# Shaping a minibinder against a GNAT family acetyltransferase

A histidine on a surface loop, just ahead of the proline that begins a helix, was the most distinctive residue of this binding site. It belonged to the target, a GNAT family acetyltransferase from Bacillaceae. The starting design, an 85-residue minibinder, met the site with two helices and the loop between them. Nothing was measured experimentally, and all structures and binding effects are computational predictions.

Target sequence: MKMIHSSKIHPEVKTLLSYATSEKKVEKEYSLYIACPERVLYGYTFAHVTIGCIGIVKREANQCEIIHIAVSPAYRGKGIGREMIRYVEEHHAFSSIYAETDQEAVLFYKNIGFHITSLGEKYPGVERFGCLLTCTT

Starting binder sequence: NKKKKRLKELKEDYKEYEQMAKGQKKSYQKKKQYMREQGLNPDDPDYDVELPPQFIYVSLESINFYEEEAKETLKKIKKLEKELQ

The two are predicted to dock like this:
């Protein structure tokens, strides 16, 4: 895995981020990774194609929050998302990793060992979840 | 020193962009050949056939991106090398 730091957004990365945020926000969200030193975007490359990405914001007390995580549809269900989270944990030696997510993605976090807490409904019918991984390394 | 560390990072970036461009160029030629064997026009996006995963994400746009990044990175390398010697 490699840090993504090009001033222009690569088309593959633009598509990956569009899975984790709205298409209209992709350029803005990418620019924040470039401009903000606490934000880091990583790419997962296979066969010379970037097929996954994970974006984090570093927090105090050796913690981080996952802002964006995505895997190209044809490569999903192969453990790549878990592998990217493990890379981030080990590379930064974080003590904990936090993510806020929706009903669709909460099982992904649960299945890889995150503790899930309901955050209630932000909008009627839209439940949010806090997901916390305590890292033992 | 700070400039030598930056130069090392730029050389690593350049190598990666060149490898990505070269690898995708090879895959793109294989993609075009595969599409022709399926009776498809590689230059026409209006096809309703599921491609193998190794071809789905390879594009001219991506190749051009890596080629341009490699060129820009090489310029930064040459400039910094002059500053160091």
């Amino acid at each position: 895995m490699k840090m993504i730091h090009s001033s222009k957004i690569h088309p593959e990365v633009k598509t990956l981020l569009s899975y984790a945020t709205s298409e209209k926000k992709v350029e803005k969200e990418y620019s924040l990774y470039i401009a903000c030193p606490e934000r880091v975007l990583y790419g997962y490359t296979f066969a010379h194609v970037t097929i996954g990405c994970i974006g984090i914001v570093k927090r105090e007390a050796n913690q981080c929050e996952i802002i964006h995580i995505a895997v190209s549809p044809a490569y999903r269900g192969k453990g790549i998302g878990r592998e990217m989270i493990r890379y981030v944990e080990e590379h930064h030696a974080f003590s904990s990793i936090y993510a806020e997510t929706d009903q669709e993605a909460v099982l992904f976090y649960k299945n890889i060992g995150f503790h899930i807490t309901s955050l209630g409904e932000k909008y009627p019918g839209v439940e949010r979840f806090g997901c916390l991984l305590t890292c033992t390394t | 020193n700070k400039k030598k560390k930056r130069l090392k990072e730029l050389k690593e970036d350049y190598k990666e962009y060149e490898q990505m461009a070269k690898g995708q160029k090879k895959s793109y030629q294989k993609k075009k050949q595969y599409m022709r064997e399926q009776g498809l026009n590689p230059d026409d996006p209006d096809y309703d056939v599921e491609l193998p995963p190794q071809f789905i994400y390879v594009s001219l746009e991506s190749i051009n991106f890596y080629e341009e990044e490699a060129k820009e990175t090489l310029k930064k390398i040459k400039k910094l090398e002059k500053e160091l010697q």

Every substitution was made in the binder, and each variant was built from the best design so far.

## 1. M20->I

The M20->I variant was predicted to associate with the target less readily than the starting design. In the binder's first helix, M20 had rested against target T45, H48 and V49, whereas isoleucine only grazed H48. The shorter, branched side chain probably could not follow this surface as flexible methionine did, and M20 was kept.

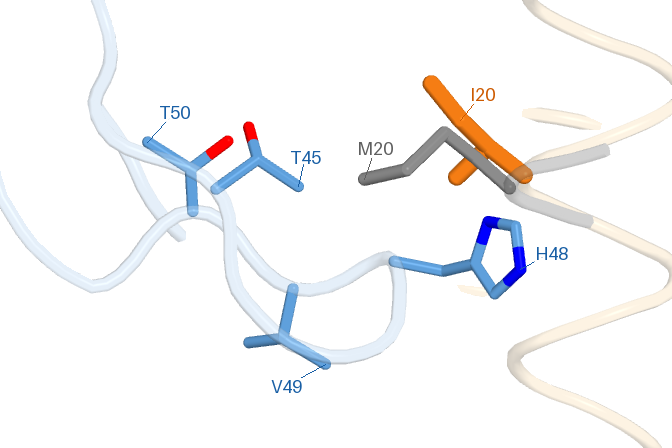
M20->I, with the old side chain in gray, the new one in orange, and target T45, H48, V49 and T50 in blue. In every panel, a dashed line is a polar contact in that particular model; the description keeps to bonds found in a majority of the models.

## 2. Q19->L

Q19->L was probably indistinguishable from the best design so far in predicted binding. On the first helix, glutamine had only brushed target H48, and leucine settled against it. The added nonpolar contact brought no evident benefit, so Q19 stayed.

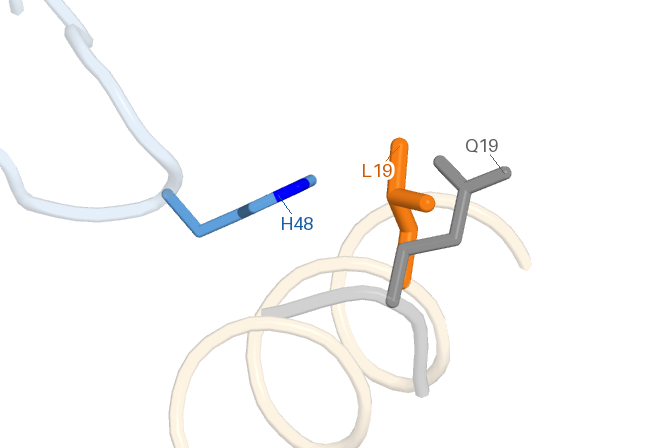
Q19->L beside target H48.

## 3. S62->E

In the model, S62->E looked like a large step backward. S62, in the binder's second helix, had formed hydrogen bonds with target H10 and E12. Glutamate lay against target P11 and E12 and bonded to the E12 backbone, but it lost the bond to H10 and brought its negative charge close to that of E12. Repulsion and extra bulk were plausible causes, and serine was retained.

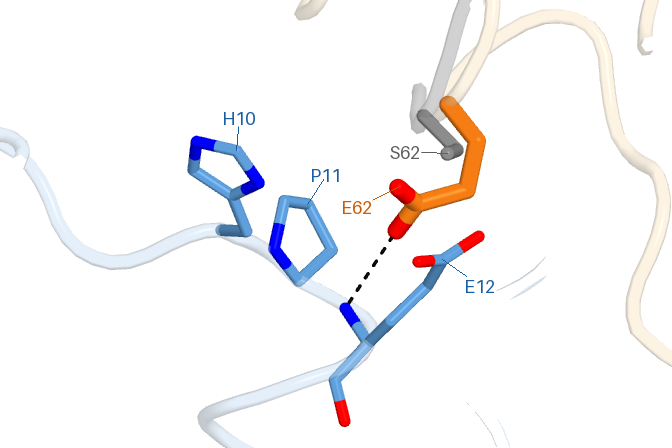
S62->E with target H10, P11 and E12.

## 4. Q19->N

Q19->N moved predicted binding in neither direction relative to the best design so far. Like glutamine, the shorter amide scarcely reached target H48. Elsewhere, binder Y66 lost its hydrogen bond to target H10 at no apparent cost. The substitution was not adopted.

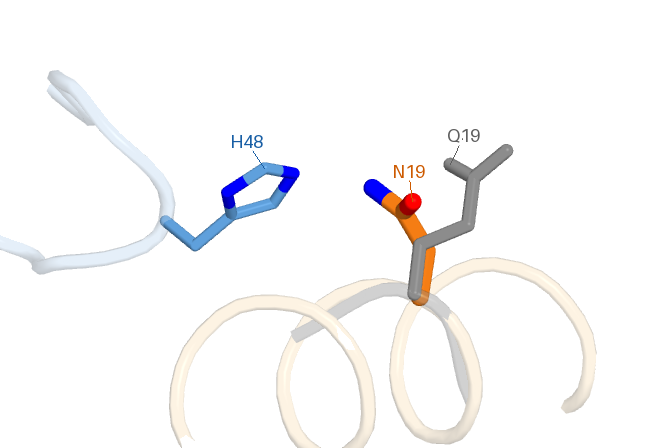
Q19->N next to target H48.

## 5. Y57->M

Set against the best design so far, Y57->M was computed to be far worse. From the binder's loop, Y57 had contacted target V49, S72, A74 and Y75 and formed a hydrogen bond with the A74 backbone. Methionine touched only target E12 and V49. With neither a broad ring nor a hydroxyl, it apparently could not hold the patch around A74, and Y57 remained.

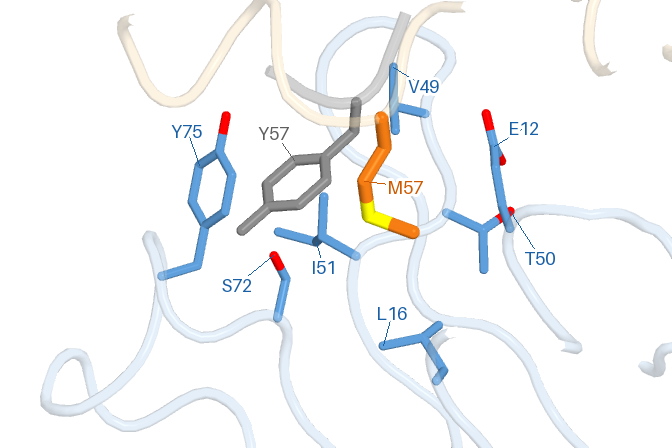
Y57->M among target residues including E12, V49, S72 and Y75.

## 6. E61->L

The E61->L variant was predicted to associate far less readily than the best design so far. E61, on the second helix, had leaned on target P11. Leucine might seem a natural partner for a proline ring, but the variant could not be placed reliably on the target, so no contacts could explain the loss. Glutamate was kept.

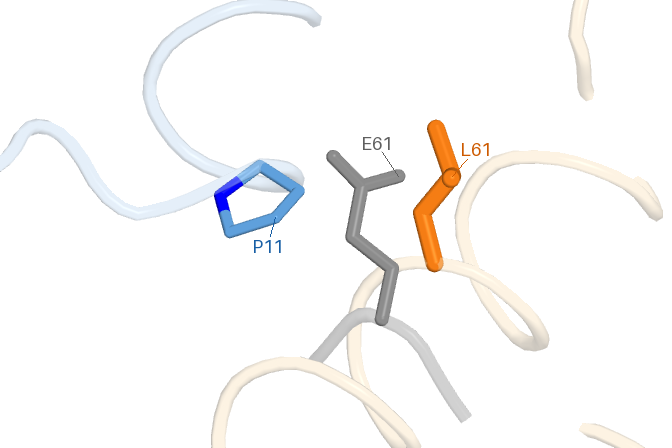
E61->L with target P11.

## 7. F65->Y

F65->Y gave a complex that, as modelled, was probably tighter than that of the best design so far. F65, on the second helix, had lain across target K8, I9, H10 and P11. Tyrosine preserved this footprint and added a hydrogen bond to the K8 backbone, suggesting that the target loop suited a ring with a polar group.

Elsewhere, binder Y57 gained contact with target E12, and binder E69 formed a hydrogen bond with target S6. Binder M20 drew away from target V49, and binder Y66 lost its bond to target H10. This variant became the best design so far.

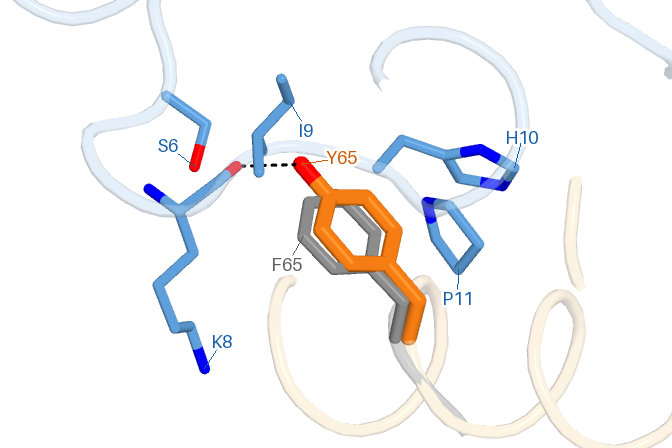
F65->Y alongside target S6, K8, I9, H10 and P11.

## 8. E69->A

E69->A looked like a step backward in predicted binding. In the Y65 design, E69 on the second helix had made a hydrogen bond with target S6 and a salt bridge with target K8. Alanine made no lasting contact with the target. Binder Y65 picked up a bond to S6, but this apparently did not make up for the missing carboxylate, and E69 stayed.

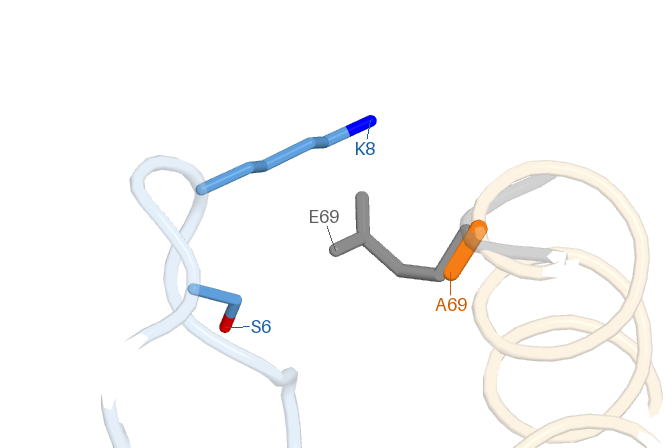
E69->A near target S6 and K8.

## 9. M20->F

With M20->F, predicted binding moved downward from the best design so far. Phenylalanine met target T45 and H48 just as methionine had, and binder Y65 gained a hydrogen bond to target S6, so the contacts did not explain the decline. Taken with the isoleucine result, it hinted that this position favored a flexible, unbranched chain. Methionine was again retained.

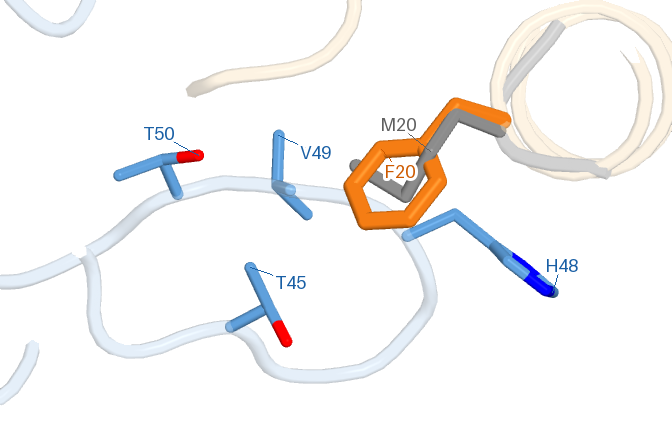
M20->F with target T45, H48, V49 and T50.

## 10. E68->D

Compared with the best design so far, E68->D was computed to be roughly equivalent. E68, on the second helix, had formed a salt bridge with target K8, which the shorter aspartate hardly reached. The ion pair seemed to contribute little, as often happens where water competes for charged groups. E68 was left in place.

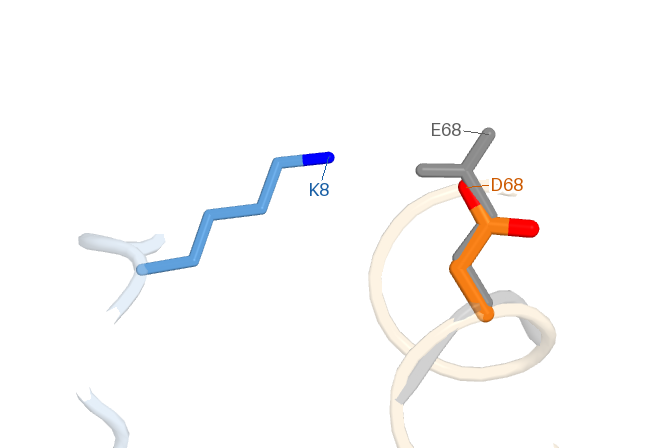
E68->D beside target K8.

## 11. P53->V and Y65->W

The variant combining P53->V and Y65->W was predicted to associate more readily than the best design so far. In the binder's loop, valine kept proline's contacts with target A74 and Y75, although a backbone hydrogen bond to Y75 disappeared. Tryptophan covered target K8 through P11 as tyrosine had, extended to S6, and bonded to the backbone of I9 instead of K8.

Binder Q24 and S62 gained hydrogen bonds to target E12, while binder Y57 lost contact with E12 and binder E69 lost its bond to target S6. The larger ring may have fitted the target loop better, but neither substitution was tried alone, so neither could be given the credit. Both were carried forward.

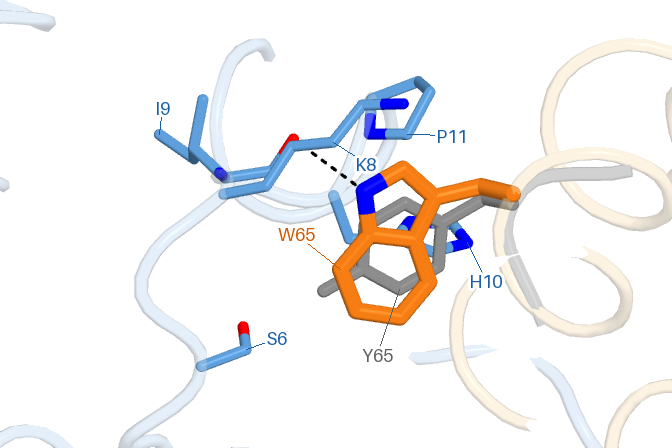
Y65->W with target S6, K8, I9, H10 and P11.

## 12. Y57->K and E61->R

Together, Y57->K and E61->R gave a modelled complex that was probably looser than that of the best design so far. Lysine kept none of tyrosine's hold on target S72, A74 and Y75, and binder V53 also came away from A74 and Y75. Arginine rested on target P11 as glutamate had.

Binder I56 gained contact with target V49, and binder S62 gained a backbone hydrogen bond with target H10. The loop's lost grip was a likely cause of the decline, though the charge reversal at binder position 61 could also have mattered. Neither substitution was kept.

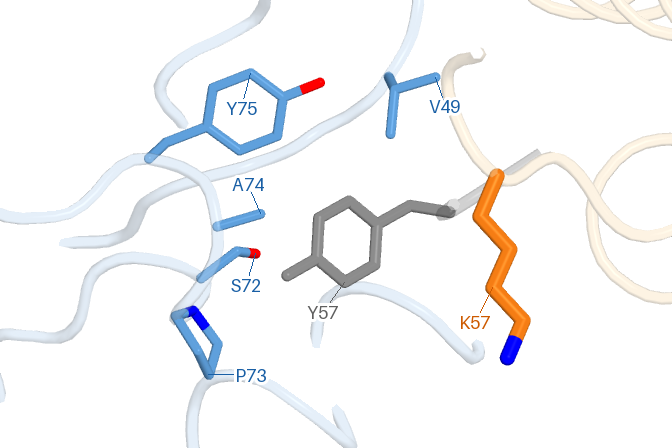
Y57->K with target V49, S72, P73, A74 and Y75.

## 13. E69->N

E69->N looked like an even trade in the prediction. In the design carrying V53 and W65, binder E69 only skimmed target S6 and K8, and asparagine only skimmed K8. This offered a way to reconcile the result with the earlier cost of alanine: by now, the glutamate had little interaction left to lose. E69 was retained.

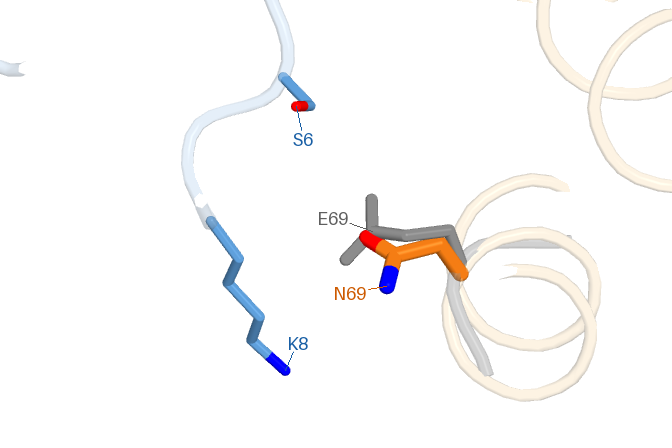
E69->N near target S6 and K8.

## 14. Y57->L

For Y57->L, the predicted direction of binding was downward from the best design so far. Leucine reached target V49 and Y75 but gave up tyrosine's contacts with S72 and A74, including the backbone hydrogen bond. Hydrophobic character alone seemed insufficient at this loop position, and the variant was set aside.

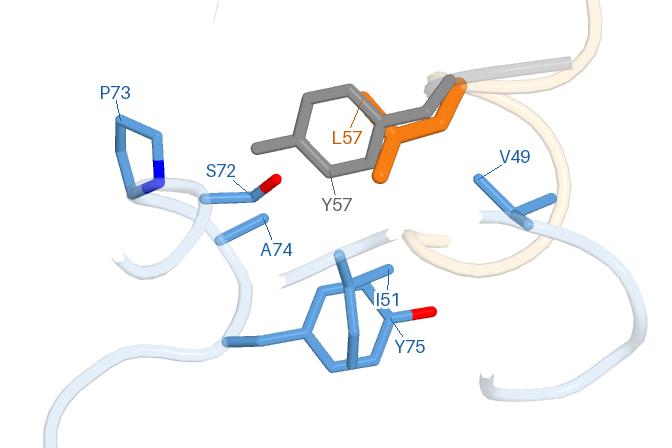
Y57->L among target V49, I51, S72, P73, A74 and Y75.

## 15. Q24->N and S62->N

Against the best design so far, the pairing of Q24->N and S62->N was computed to be worse. Q24, on the first helix, had touched target H48 and V49 and formed hydrogen bonds with target E12 and the H48 backbone. The shorter N24 kept only the backbone bond. Binder N62 pressed against target H10 and E12 and still bonded to E12, but lacked serine's bond to H10. Lost reach at one position or added bulk at the other could have been responsible, and both substitutions were dropped.

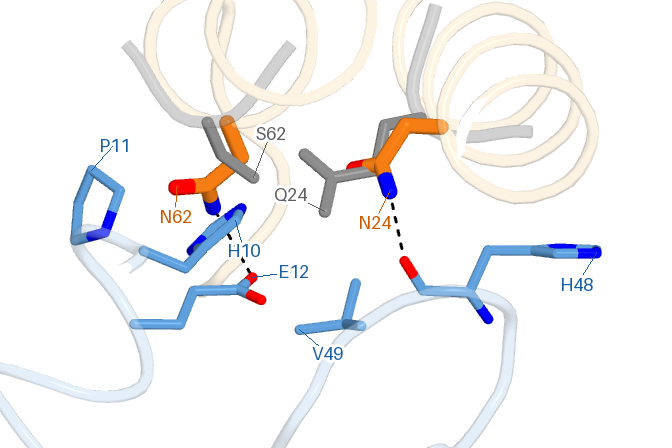
S62->N and Q24->N with target H10, P11, E12, H48 and V49.

## 16. Y57->F

The Y57->F variant was predicted to associate less readily than the best design so far. Phenylalanine preserved the contacts with target S72, A74 and Y75 and added V49, while binder E69 regained its bond to target S6. Missing, however, was the hydrogen bond to the A74 backbone. Because the two side chains differ only by a hydroxyl, this was the clearest sign that the bond mattered. Tyrosine stayed.

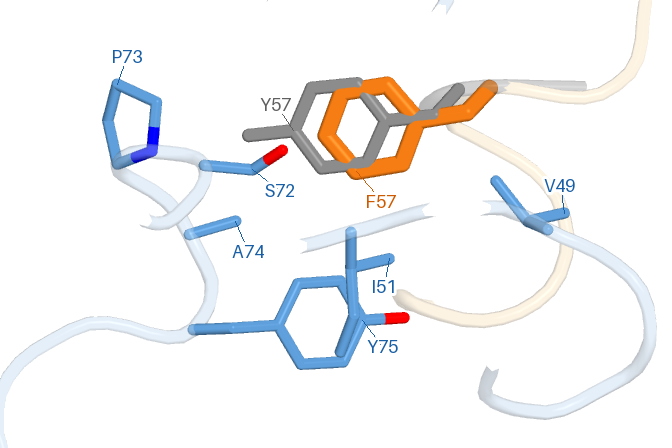
Y57->F with target V49, I51, S72, P73, A74 and Y75.

## 17. E16->I

In computed binding, E16->I probably could not be told apart from the best design so far. E16, on the first helix, had lain along target K2 and formed a salt bridge with it. Isoleucine kept the contact without the charge, which suggested that this ion pair was dispensable. The substitution was not carried forward.

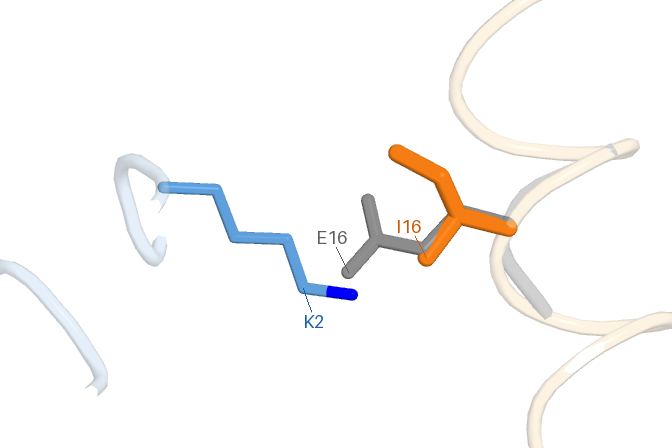
E16->I beside target K2.

## 18. G23->R

G23->R looked like neither a gain nor a loss in the model. Glycine, on the first helix, had made only glancing contact with target H48, and arginine lay against it. Meanwhile, binder M20 lost its packing against target T45, as did binder Q24 against H48. The new contact may simply have offset the old ones, and G23 remained.

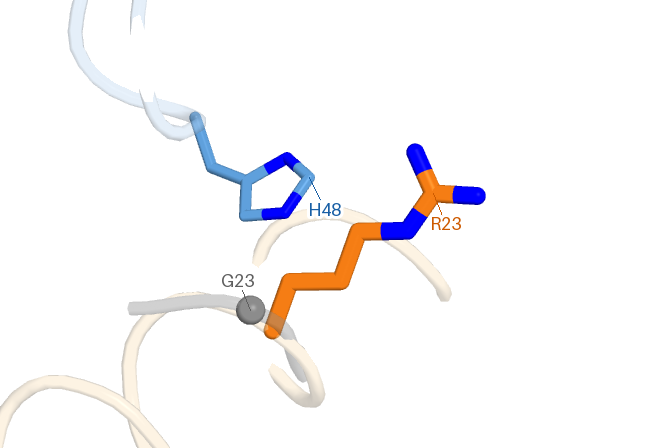
G23->R next to target H48.

## 19. Q19->N and Q24->M

Q19->N with Q24->M left predicted binding about level with the best design so far. Binder position 19 still only brushed target H48. Methionine kept contact with target V49 but gave up Q24's packing against H48 and its hydrogen bonds to target E12 and H48. Binder S62 also lost its bond to target H10. These bonds appeared not to be essential in this setting, perhaps because methionine's nonpolar contact compensated. Neither substitution was adopted.

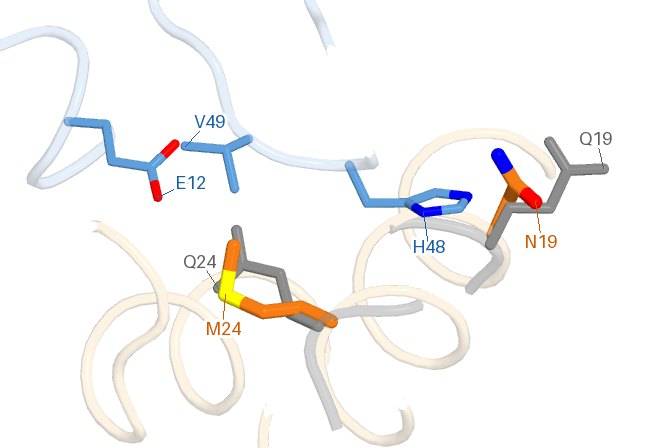
Q24->M and Q19->N with target E12, H48 and V49.

## The final design and what the target favored

The best design overall was variant 11, which differed from the start by P53->V and F65->W, the latter reached by way of tyrosine. It was predicted to bind better than the starting design, and its interface was modelled with confidence.

Final binder sequence: NKKKKRLKELKEDYKEYEQMAKGQKKSYQKKKQYMREQGLNPDDPDYDVELPVQFIYVSLESINWYEEEAKETLKKIKKLEKELQ

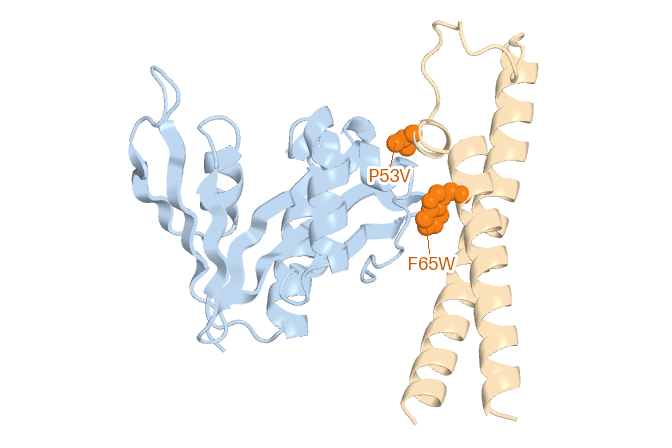
The whole final complex, with the target in pale blue, the binder in pale orange, and the side chains changed by P53->V and F65->W as orange spheres.

The predictions favored aromatic side chains that could both cover the target's surface and form a hydrogen bond with its backbone. At binder position 57, this meant tyrosine against target S72, A74 and Y75. At binder position 65, it meant tyrosine or tryptophan across target K8 through P11, with tryptophan assessed only alongside valine at 53. The predictions also favored a small polar serine at binder position 62 facing target H10 and E12, glutamate at 61 beside target P11, and flexible methionine at 20 against target T45 and H48.

Binder positions 16, 19, 23 and 68 tolerated the substitutions tried. Position 24 accepted long glutamine or methionine side chains, and glutamate at 69 seemed to matter only when it engaged target S6 and K8. The changes to avoid, according to the predictions, were placing a negative charge at binder position 62 next to target E12, replacing Y57 even with phenylalanine, introducing leucine at 61, and putting a branched or aromatic side chain at 20.